# Side-chain swaps in a nanobody against a clostridial Se/S carrier-like protein

The target is a putative Se/S carrier protein-like domain-containing protein from Clostridia.

Target sequence, possibly a single domain: MEKLKGKEIIIVFRSTHDAIKAKNLLGKEGIPFEVIPTPKEISAECGISLKIEEPLKSQALQILKSWKVRYRDDLL

Starting nanobody, numbered sequentially along the chain: QLQLVESGGGLVQAGGSMRLSCAASGSIINYYMGWHRQAPGKQRELVAAIVYRVTDYDDSVKGRFTISRDNTKNTVYLQMNSLKVEDTAVYYCARARTFSSDWDYWGQGTQVTVSS

Here is the predicted structure of the unmutated complex.
Amino acid sequence: MEKLKGKEIIIVFRSTHDAIKAKNLLGKEGIPFEVIPTPKEISAECGISLKIEEPLKSQALQILKSWKVRYRDDLL
Amino acid sequence: QLQLVESGGGLVQAGGSMRLSCAASGSIINYYMGWHRQAPGKQRELVAAIVYRVTDYDDSVKGRFTISRDNTKNTVYLQMNSLKVEDTAVYYCARARTFSSDWDYWGQGTQVTVSS
Repeated sequence: MEKLKGKEIIIVFRSTHDAIKAKNLLGKEGIPFEVIPTPKEISAECGISLKIEEPLKSQALQILKSWKVRYRDDLL
Repeated sequence: QLQLVESGGGLVQAGGSMRLSCAASGSIINYYMGWHRQAPGKQRELVAAIVYRVTDYDDSVKGRFTISRDNTKNTVYLQMNSLKVEDTAVYYCARARTFSSDWDYWGQGTQVTVSS
């Protein structure tokens, strides 16, 4: 099962406010995630990122977008 | 606690078709749902899984089985076509929070028997 196996994506945010809002929204919606430090190779203003399994990406991003959470879509 | 109830199993001739249903007592929207099977003397194996619009299959059933769901009915389906004797097993519906984690709820299973 290659589509569902083991791939994770990292959502990087435009601000700490956006990261906290994302955490709360995805938590309320029941989307599982892990809070991680933003990878050091990424030049970003927010040191907090969310890691999720890739099959959940579209639903997670739809929720974030509908609530106007600012994330780095150029990195996805 | 979430309950999963499988139905639709039975006896079918090789080459035939069958559809299994898995009714959940609660929402399945944000969960991985999977169909597993266990043949006598074999380990249980995942044959199909779905989350949102993403589906995946074991190579042994690709092109023959289709997993789908109806979120308004909290129900997952397995359409099985071109059935083979080797598909004979107890089929289980299961739920998982993440694909990498253990399946946390299981149905009691439905027997599928494919005769030649």

All structures and changes in binding here are computed predictions, not measurements.

## Y32N

What happens when the binder's CDR1 tyrosine becomes asparagine? The swap is predicted to weaken binding greatly, so the parent sequence, meaning the best design so far, stays as it is. Y32 hydrogen-bonds to target E53 and lies against E53, P55 and L56. The variant cannot be placed reliably, but asparagine probably lacks the reach and broad surface to do both jobs.

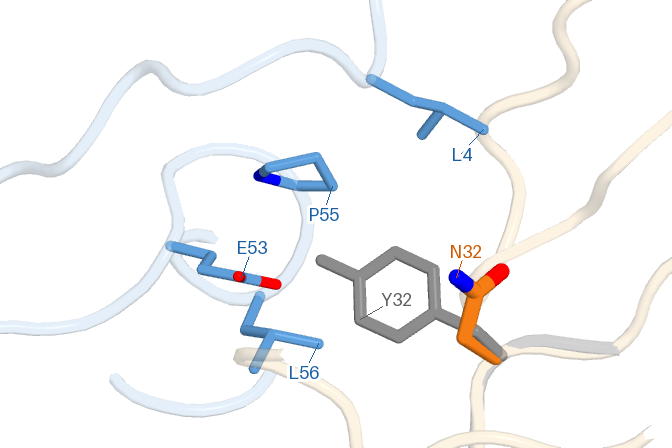
Y32N laid onto the earlier pose, with the old side chain gray, the new one orange, and target L4, E53, P55 and L56 blue. Each close-up shows one of several predicted models, with close polar atoms joined by dashes; the text follows the consensus of the predictions, so the two can differ.

## R97E

How does the binder respond to a charge reversal in CDR3? It is predicted to bind worse, and the swap is dropped. R97 hydrogen-bonds to the backbone of target G30 and rests against G30 and P32. No dependable pose emerges with glutamate, which cannot donate such a bond and may be repelled by acidic target residues.

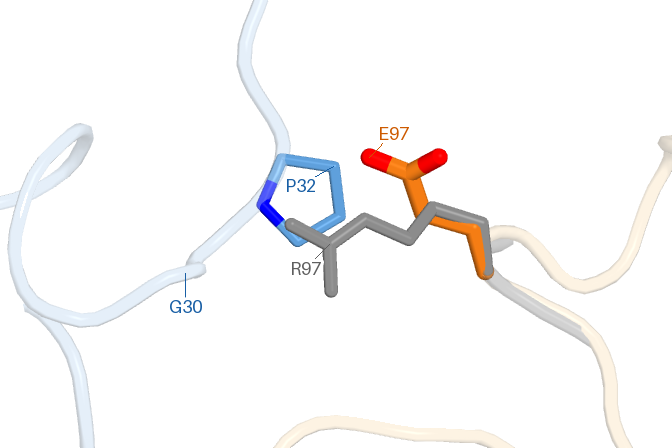
R97E laid onto the earlier pose, beside target G30 and P32.

## T98L

What does leucine do at the next CDR3 position? Predicted binding is about the same, so the parent sequence stands. Like threonine, leucine touches target P32 and E53, but the pose shifts. Among other changes, binder Y52 gains contact with target G30 and I31, while binder N30 loses its hydrogen bond to the target's E29 backbone. The gains and losses may cancel.

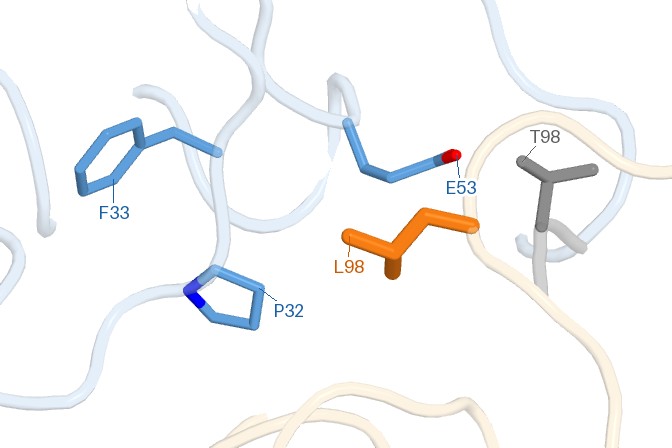
T98L near target P32, F33 and E53, with the old binder laid onto the new pose.

## T98S+S100R

What if that threonine becomes serine while a nearby CDR3 serine becomes arginine? The pair is predicted to strengthen binding greatly, and both swaps enter the parent sequence.

The smaller S98 leaves target P32 and only grazes E53. Binder S100 hydrogen-bonds to target E53, whereas R100 bonds to the target's G6 backbone and lies along E8 and E53. A long, positive side chain plausibly suits these two acidic strand residues. In CDR1, I29 and N30 meet target G30, and N30 moves its hydrogen bond from the backbone of target E29 to that of G27. Neither swap can be credited alone.

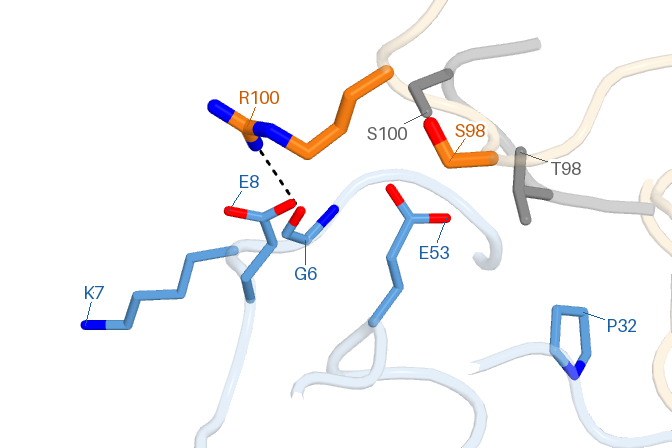
T98S+S100R with target G6, K7, E8, P32 and E53.

## N30G+V54K

What comes of glycine in CDR1 together with lysine in CDR2? This variant is expected to be a much weaker binder and is set aside. In the parent sequence, N30 sits against target G27 and G30, and V54 against target K3 and L4. The variant's pose is uncertain, but glycine removes a hydrogen-bonding side chain, and lysine may be unwelcome beside the target's positive K3.

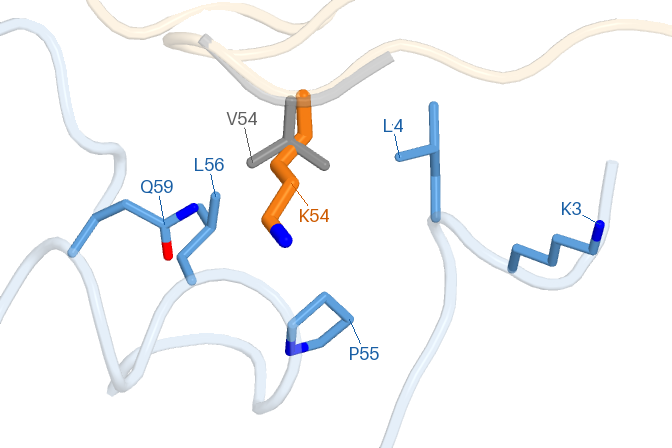
V54K with target K3, L4, P55, L56 and Q59.

## R53N+S98N

How do two asparagines fare, one in CDR2 and one in CDR3? They are predicted to weaken binding, and neither is kept. Binder R53 only brushes target Q59, while N53 hydrogen-bonds to it, and N98 meets target E53 more fully than serine does. These apparent gains do not explain the outcome.

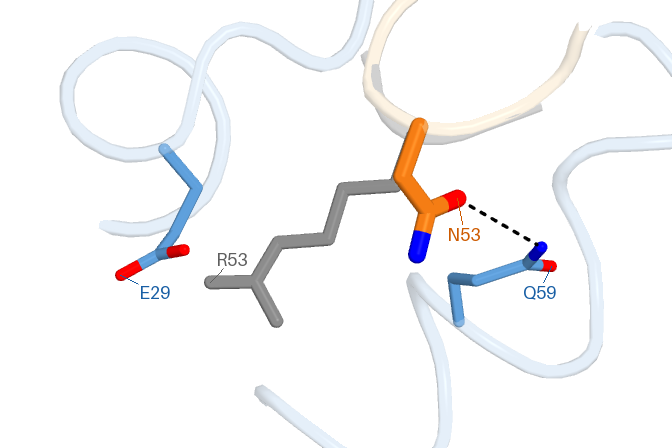
R53N with target E29 and Q59.

## V54L

Does one more carbon on the CDR2 valine matter? In this trial predicted binding hardly moves, and valine stays. V54 touches target K3 and L4, while leucine touches L4 and L56. Binder F99 gains target E8 and P32 but loses M1, and binder D56 loses its hydrogen bond to the target's L4 backbone. Contacts seem to be traded with no net benefit.

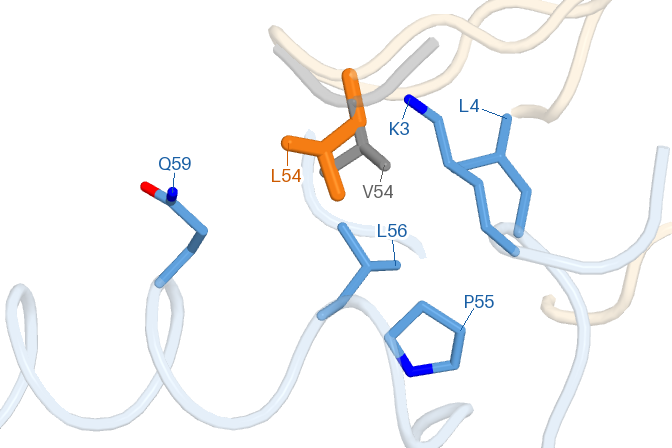
V54L with target K3, L4, P55, L56 and Q59.

## N30S+R97H

What about serine in CDR1 with histidine in CDR3? The design is predicted to bind worse, leaving the parent sequence unchanged. S30 hydrogen-bonds to the backbone of target G30 but gives up asparagine's hold on G27, perhaps because it is shorter. Binder residue 97 only skims target P32 as either arginine or histidine. The clearer change is at position 30, though either swap could contribute.

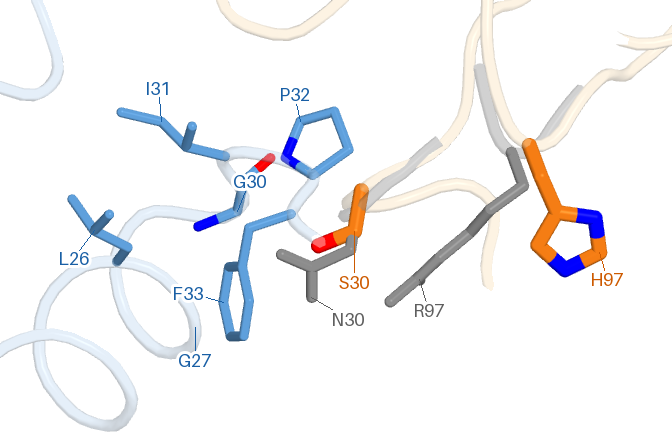
N30S+R97H with target L26, G27 and G30 through F33.

## Y52T+F99N

What follows when aromatic residues in CDR2 and CDR3 turn small and polar? Binding is predicted to weaken sharply, and the pair is discarded. Y52 hydrogen-bonds to target E29 and lies against E29, I31 and Q59. F99 covers target M1 and L4, and its backbone bonds to target E53. The variant has no reliable pose. Lost ring surface is a likely cause, but the two swaps cannot be separated.

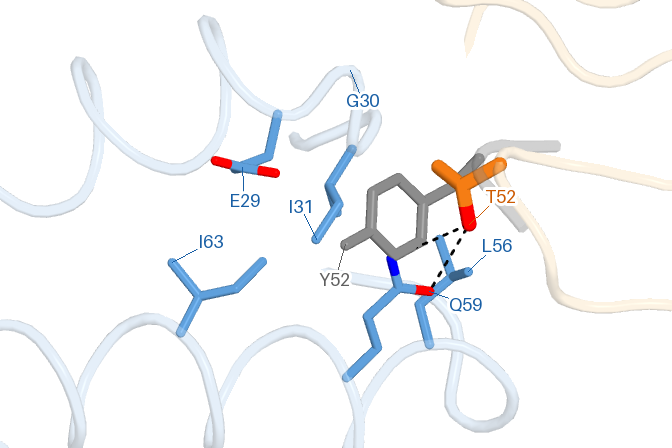
Y52T with target E29, G30, I31, L56, Q59 and I63.

## N30G

What does the CDR1 glycine do on its own? It is expected to give a weaker binder, so asparagine remains. The hydrogen bond to target G27 disappears, leaving faint contact with target G30 and P32, and binder I29 loses its contact too. A new salt bridge from binder R53 to target E29 apparently does not compensate. The setback is smaller than with N30G+V54K, suggesting that the lysine adds harm there.

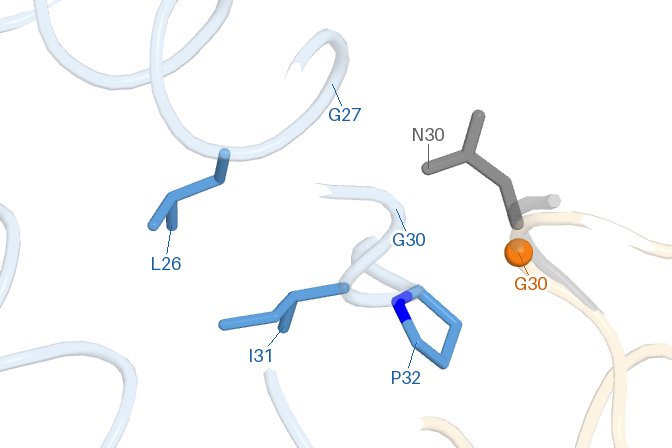
N30G with target L26, G27, G30, I31 and P32.

## N30D+A49H

And aspartate at that CDR1 position, paired with histidine in CDR2? The predicted binding is far weaker, and neither swap carries forward. No trustworthy pose is found. Aspartate cannot donate the hydrogen bond that N30 makes to the target's G27 backbone, and histidine may crowd target M1 and L4, which A49 just reaches. Either could be responsible.

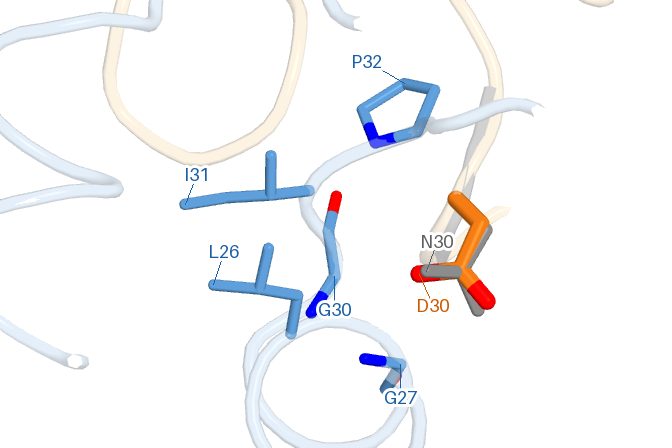
N30D laid onto the earlier pose, with target L26, G27, G30, I31 and P32.

## A49L+Y52F

How does a more hydrophobic CDR2 perform? It is predicted to bind much worse, and the parent sequence holds. L49 presses on target L4, which alanine scarcely meets. F52 keeps the ring's contacts with target E29, I31 and Q59 and adds I63, but loses the hydrogen bond to E29. The missing hydroxyl or the bulk at position 49 may outweigh the extra contact.

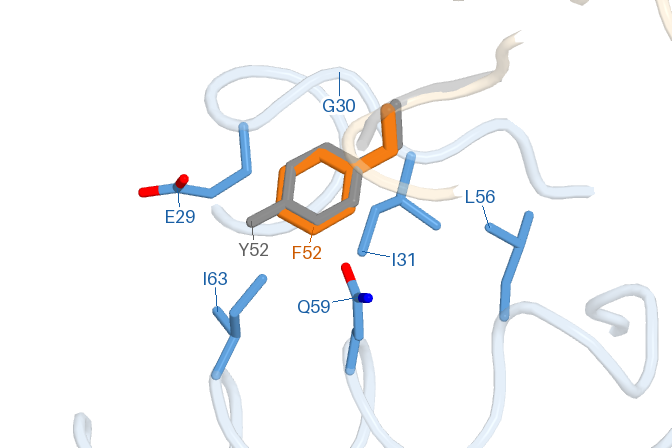
Y52F with target E29, G30, I31, L56, Q59 and I63.

## D102G

What happens when a CDR3 aspartate becomes glycine? The swap is predicted to strengthen binding and joins the parent sequence. Neither residue makes lasting contact with the target, and the one gain is that binder S98 settles against target E53, so contacts explain little. Glycine may let the loop adjust, or removing a negative charge may ease the approach to the target's glutamates.

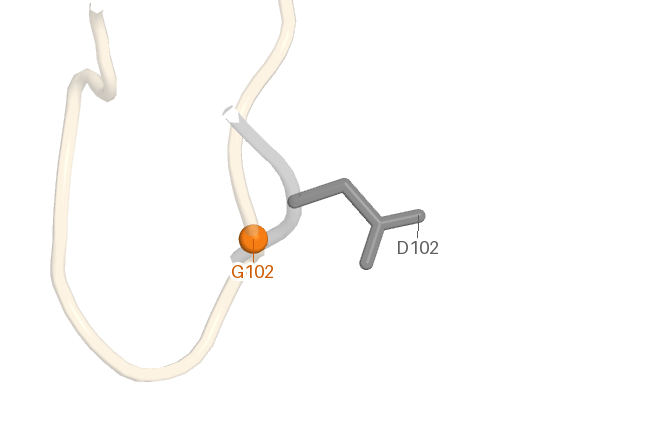
D102G, with no target residue close enough to be drawn.

## V54L after D102G

How does the CDR2 leucine fare with G102 in place? This design is expected to be a stronger binder and becomes the parent sequence. Here V54 touches only target L4, while leucine spans L4 and the helix residues P55, L56 and Q59. It plausibly fills the space between the target's N-terminal loop and that helix. The same swap is neutral in the earlier trial, so its value appears to depend on the surrounding sequence.

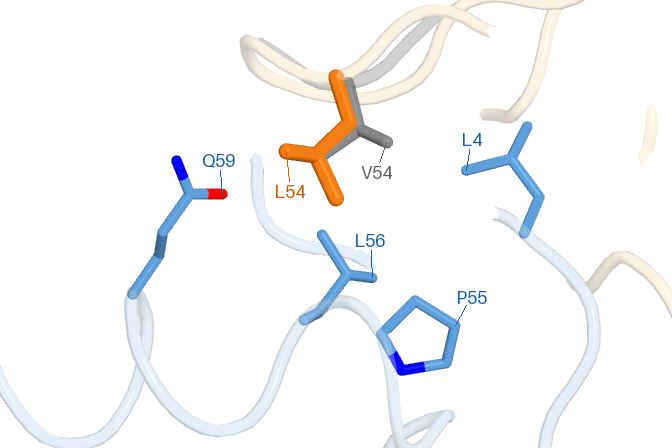
V54L with target L4, P55, L56 and Q59.

## D56E

What if a CDR2 acid keeps its charge and grows by one carbon? Binding is predicted to weaken greatly, so aspartate stays. D56 nestles against target M1, K3 and L4 and hydrogen-bonds to the backbone of E2, K3 and L4. Glutamate keeps most of this but loses the bond to L4, and binder L54 also loses touch with that residue. The longer side chain probably holds the target's loop at a less favorable distance.

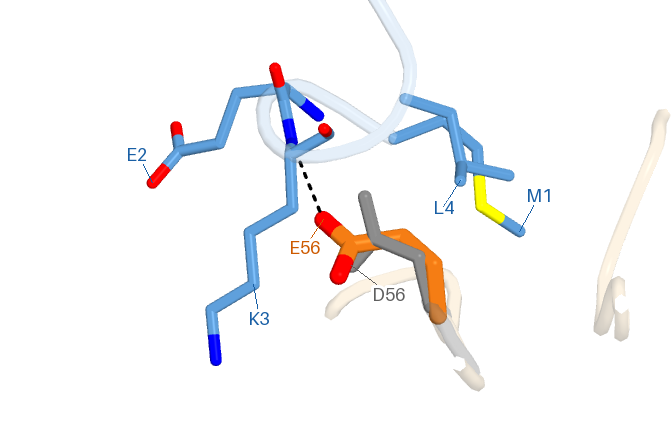
D56E with target M1, E2, K3 and L4.

## N30Y

How does tyrosine compare with the CDR1 asparagine? The variant is predicted to bind far worse and is not kept. Y30 retains the hydrogen bond to the target's G27 backbone and the contacts with G27 and G30, so the local picture offers no explanation. Elsewhere, despite some new contacts, binder Y32 loses target P32, L54 loses target Q59, and the R100 backbone loses a hydrogen bond to target E53. Accommodating the ring may disturb the wider interface.

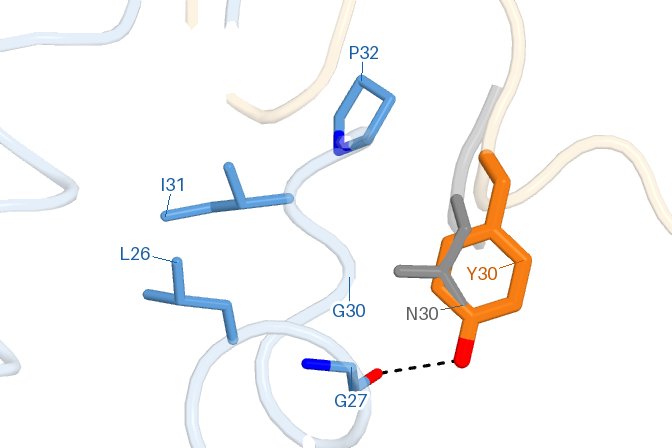
N30Y with target L26, G27, G30, I31 and P32.

## Y32K

What does lysine do in place of the CDR1 tyrosine at 32? A much weaker binder is expected, and tyrosine is retained. Y32 now rests on target P32 and E53 and hydrogen-bonds to E53. Lysine could in principle pair with that glutamate, yet the variant finds no convincing pose. Together with Y32N, this suggests that polarity or charge cannot stand in for the hydroxyl-bearing ring.

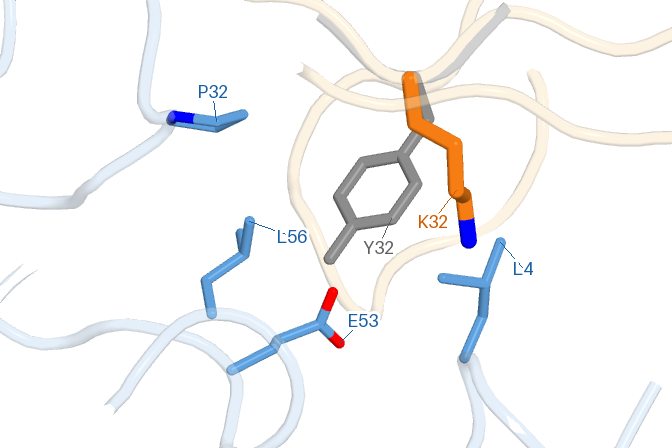
Y32K laid onto the earlier pose, with target L4, P32, E53 and L56.

## D56K

And lysine in place of the CDR2 aspartate? It is predicted to weaken binding severely, and the parent sequence is unchanged. K56 only grazes target L4, and the hydrogen bonds to the target's N-terminal backbone are gone, presumably because lysine cannot accept them from backbone NH groups. Binder framework residue L46 also loses target M1. A new salt bridge from binder R100 to target E8 does not appear to offset this.

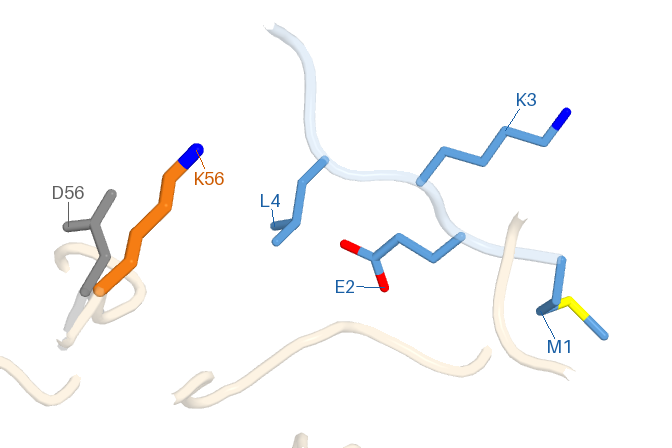
D56K with target M1, E2, K3 and L4.

## T98S+S100R+D102G+V54L

The best design overall carries these four swaps. It is predicted to bind far better than the starting nanobody, and its interface is modelled with confidence.

Final sequence: QLQLVESGGGLVQAGGSMRLSCAASGSIINYYMGWHRQAPGKQRELVAAIVYRLTDYDDSVKGRFTISRDNTKNTVYLQMNSLKVEDTAVYYCARARSFRSGWDYWGQGTQVTVSS

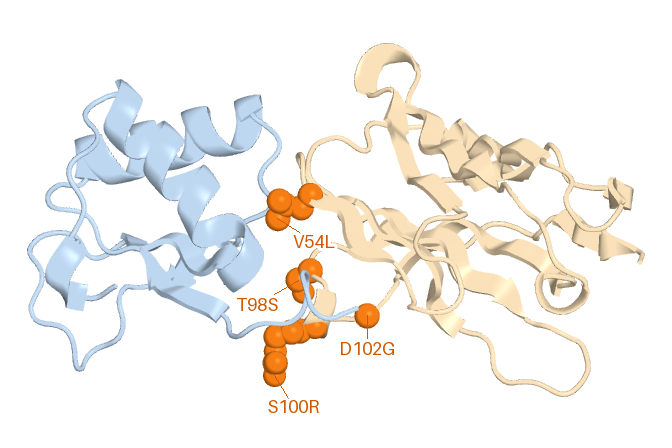
The whole final complex, with the target pale blue, the binder pale orange, and the side chains changed by V54L, T98S, S100R and D102G as orange spheres.

What, then, does this target want from a binder? At its N-terminal loop, the predictions favor a short hydrogen-bond acceptor, binder D56, over both glutamate and lysine. Hydrophobic binder residues surround that grip: L46 on target M1, F99 on target L4, and L54 bridging L4 to the helix, with the leucine's advantage seen only once G102 is present.

Around target E53, the predictions favor tyrosine at binder position 32, the small S98 together with the long, positive R100, and glycine over aspartate at 102, away from direct contact. Along target G27 to I31, they favor asparagine at binder position 30 over both glycine and tyrosine. They also support keeping the binder's aromatic Y52 and F99 and small A49, though that evidence comes only from paired swaps.

The predictions argue against an acid at binder position 97 and against lysine at 32, 56 and probably 54. Added contacts alone are a poor guide here, and side-chain length and shape appear to matter alongside charge.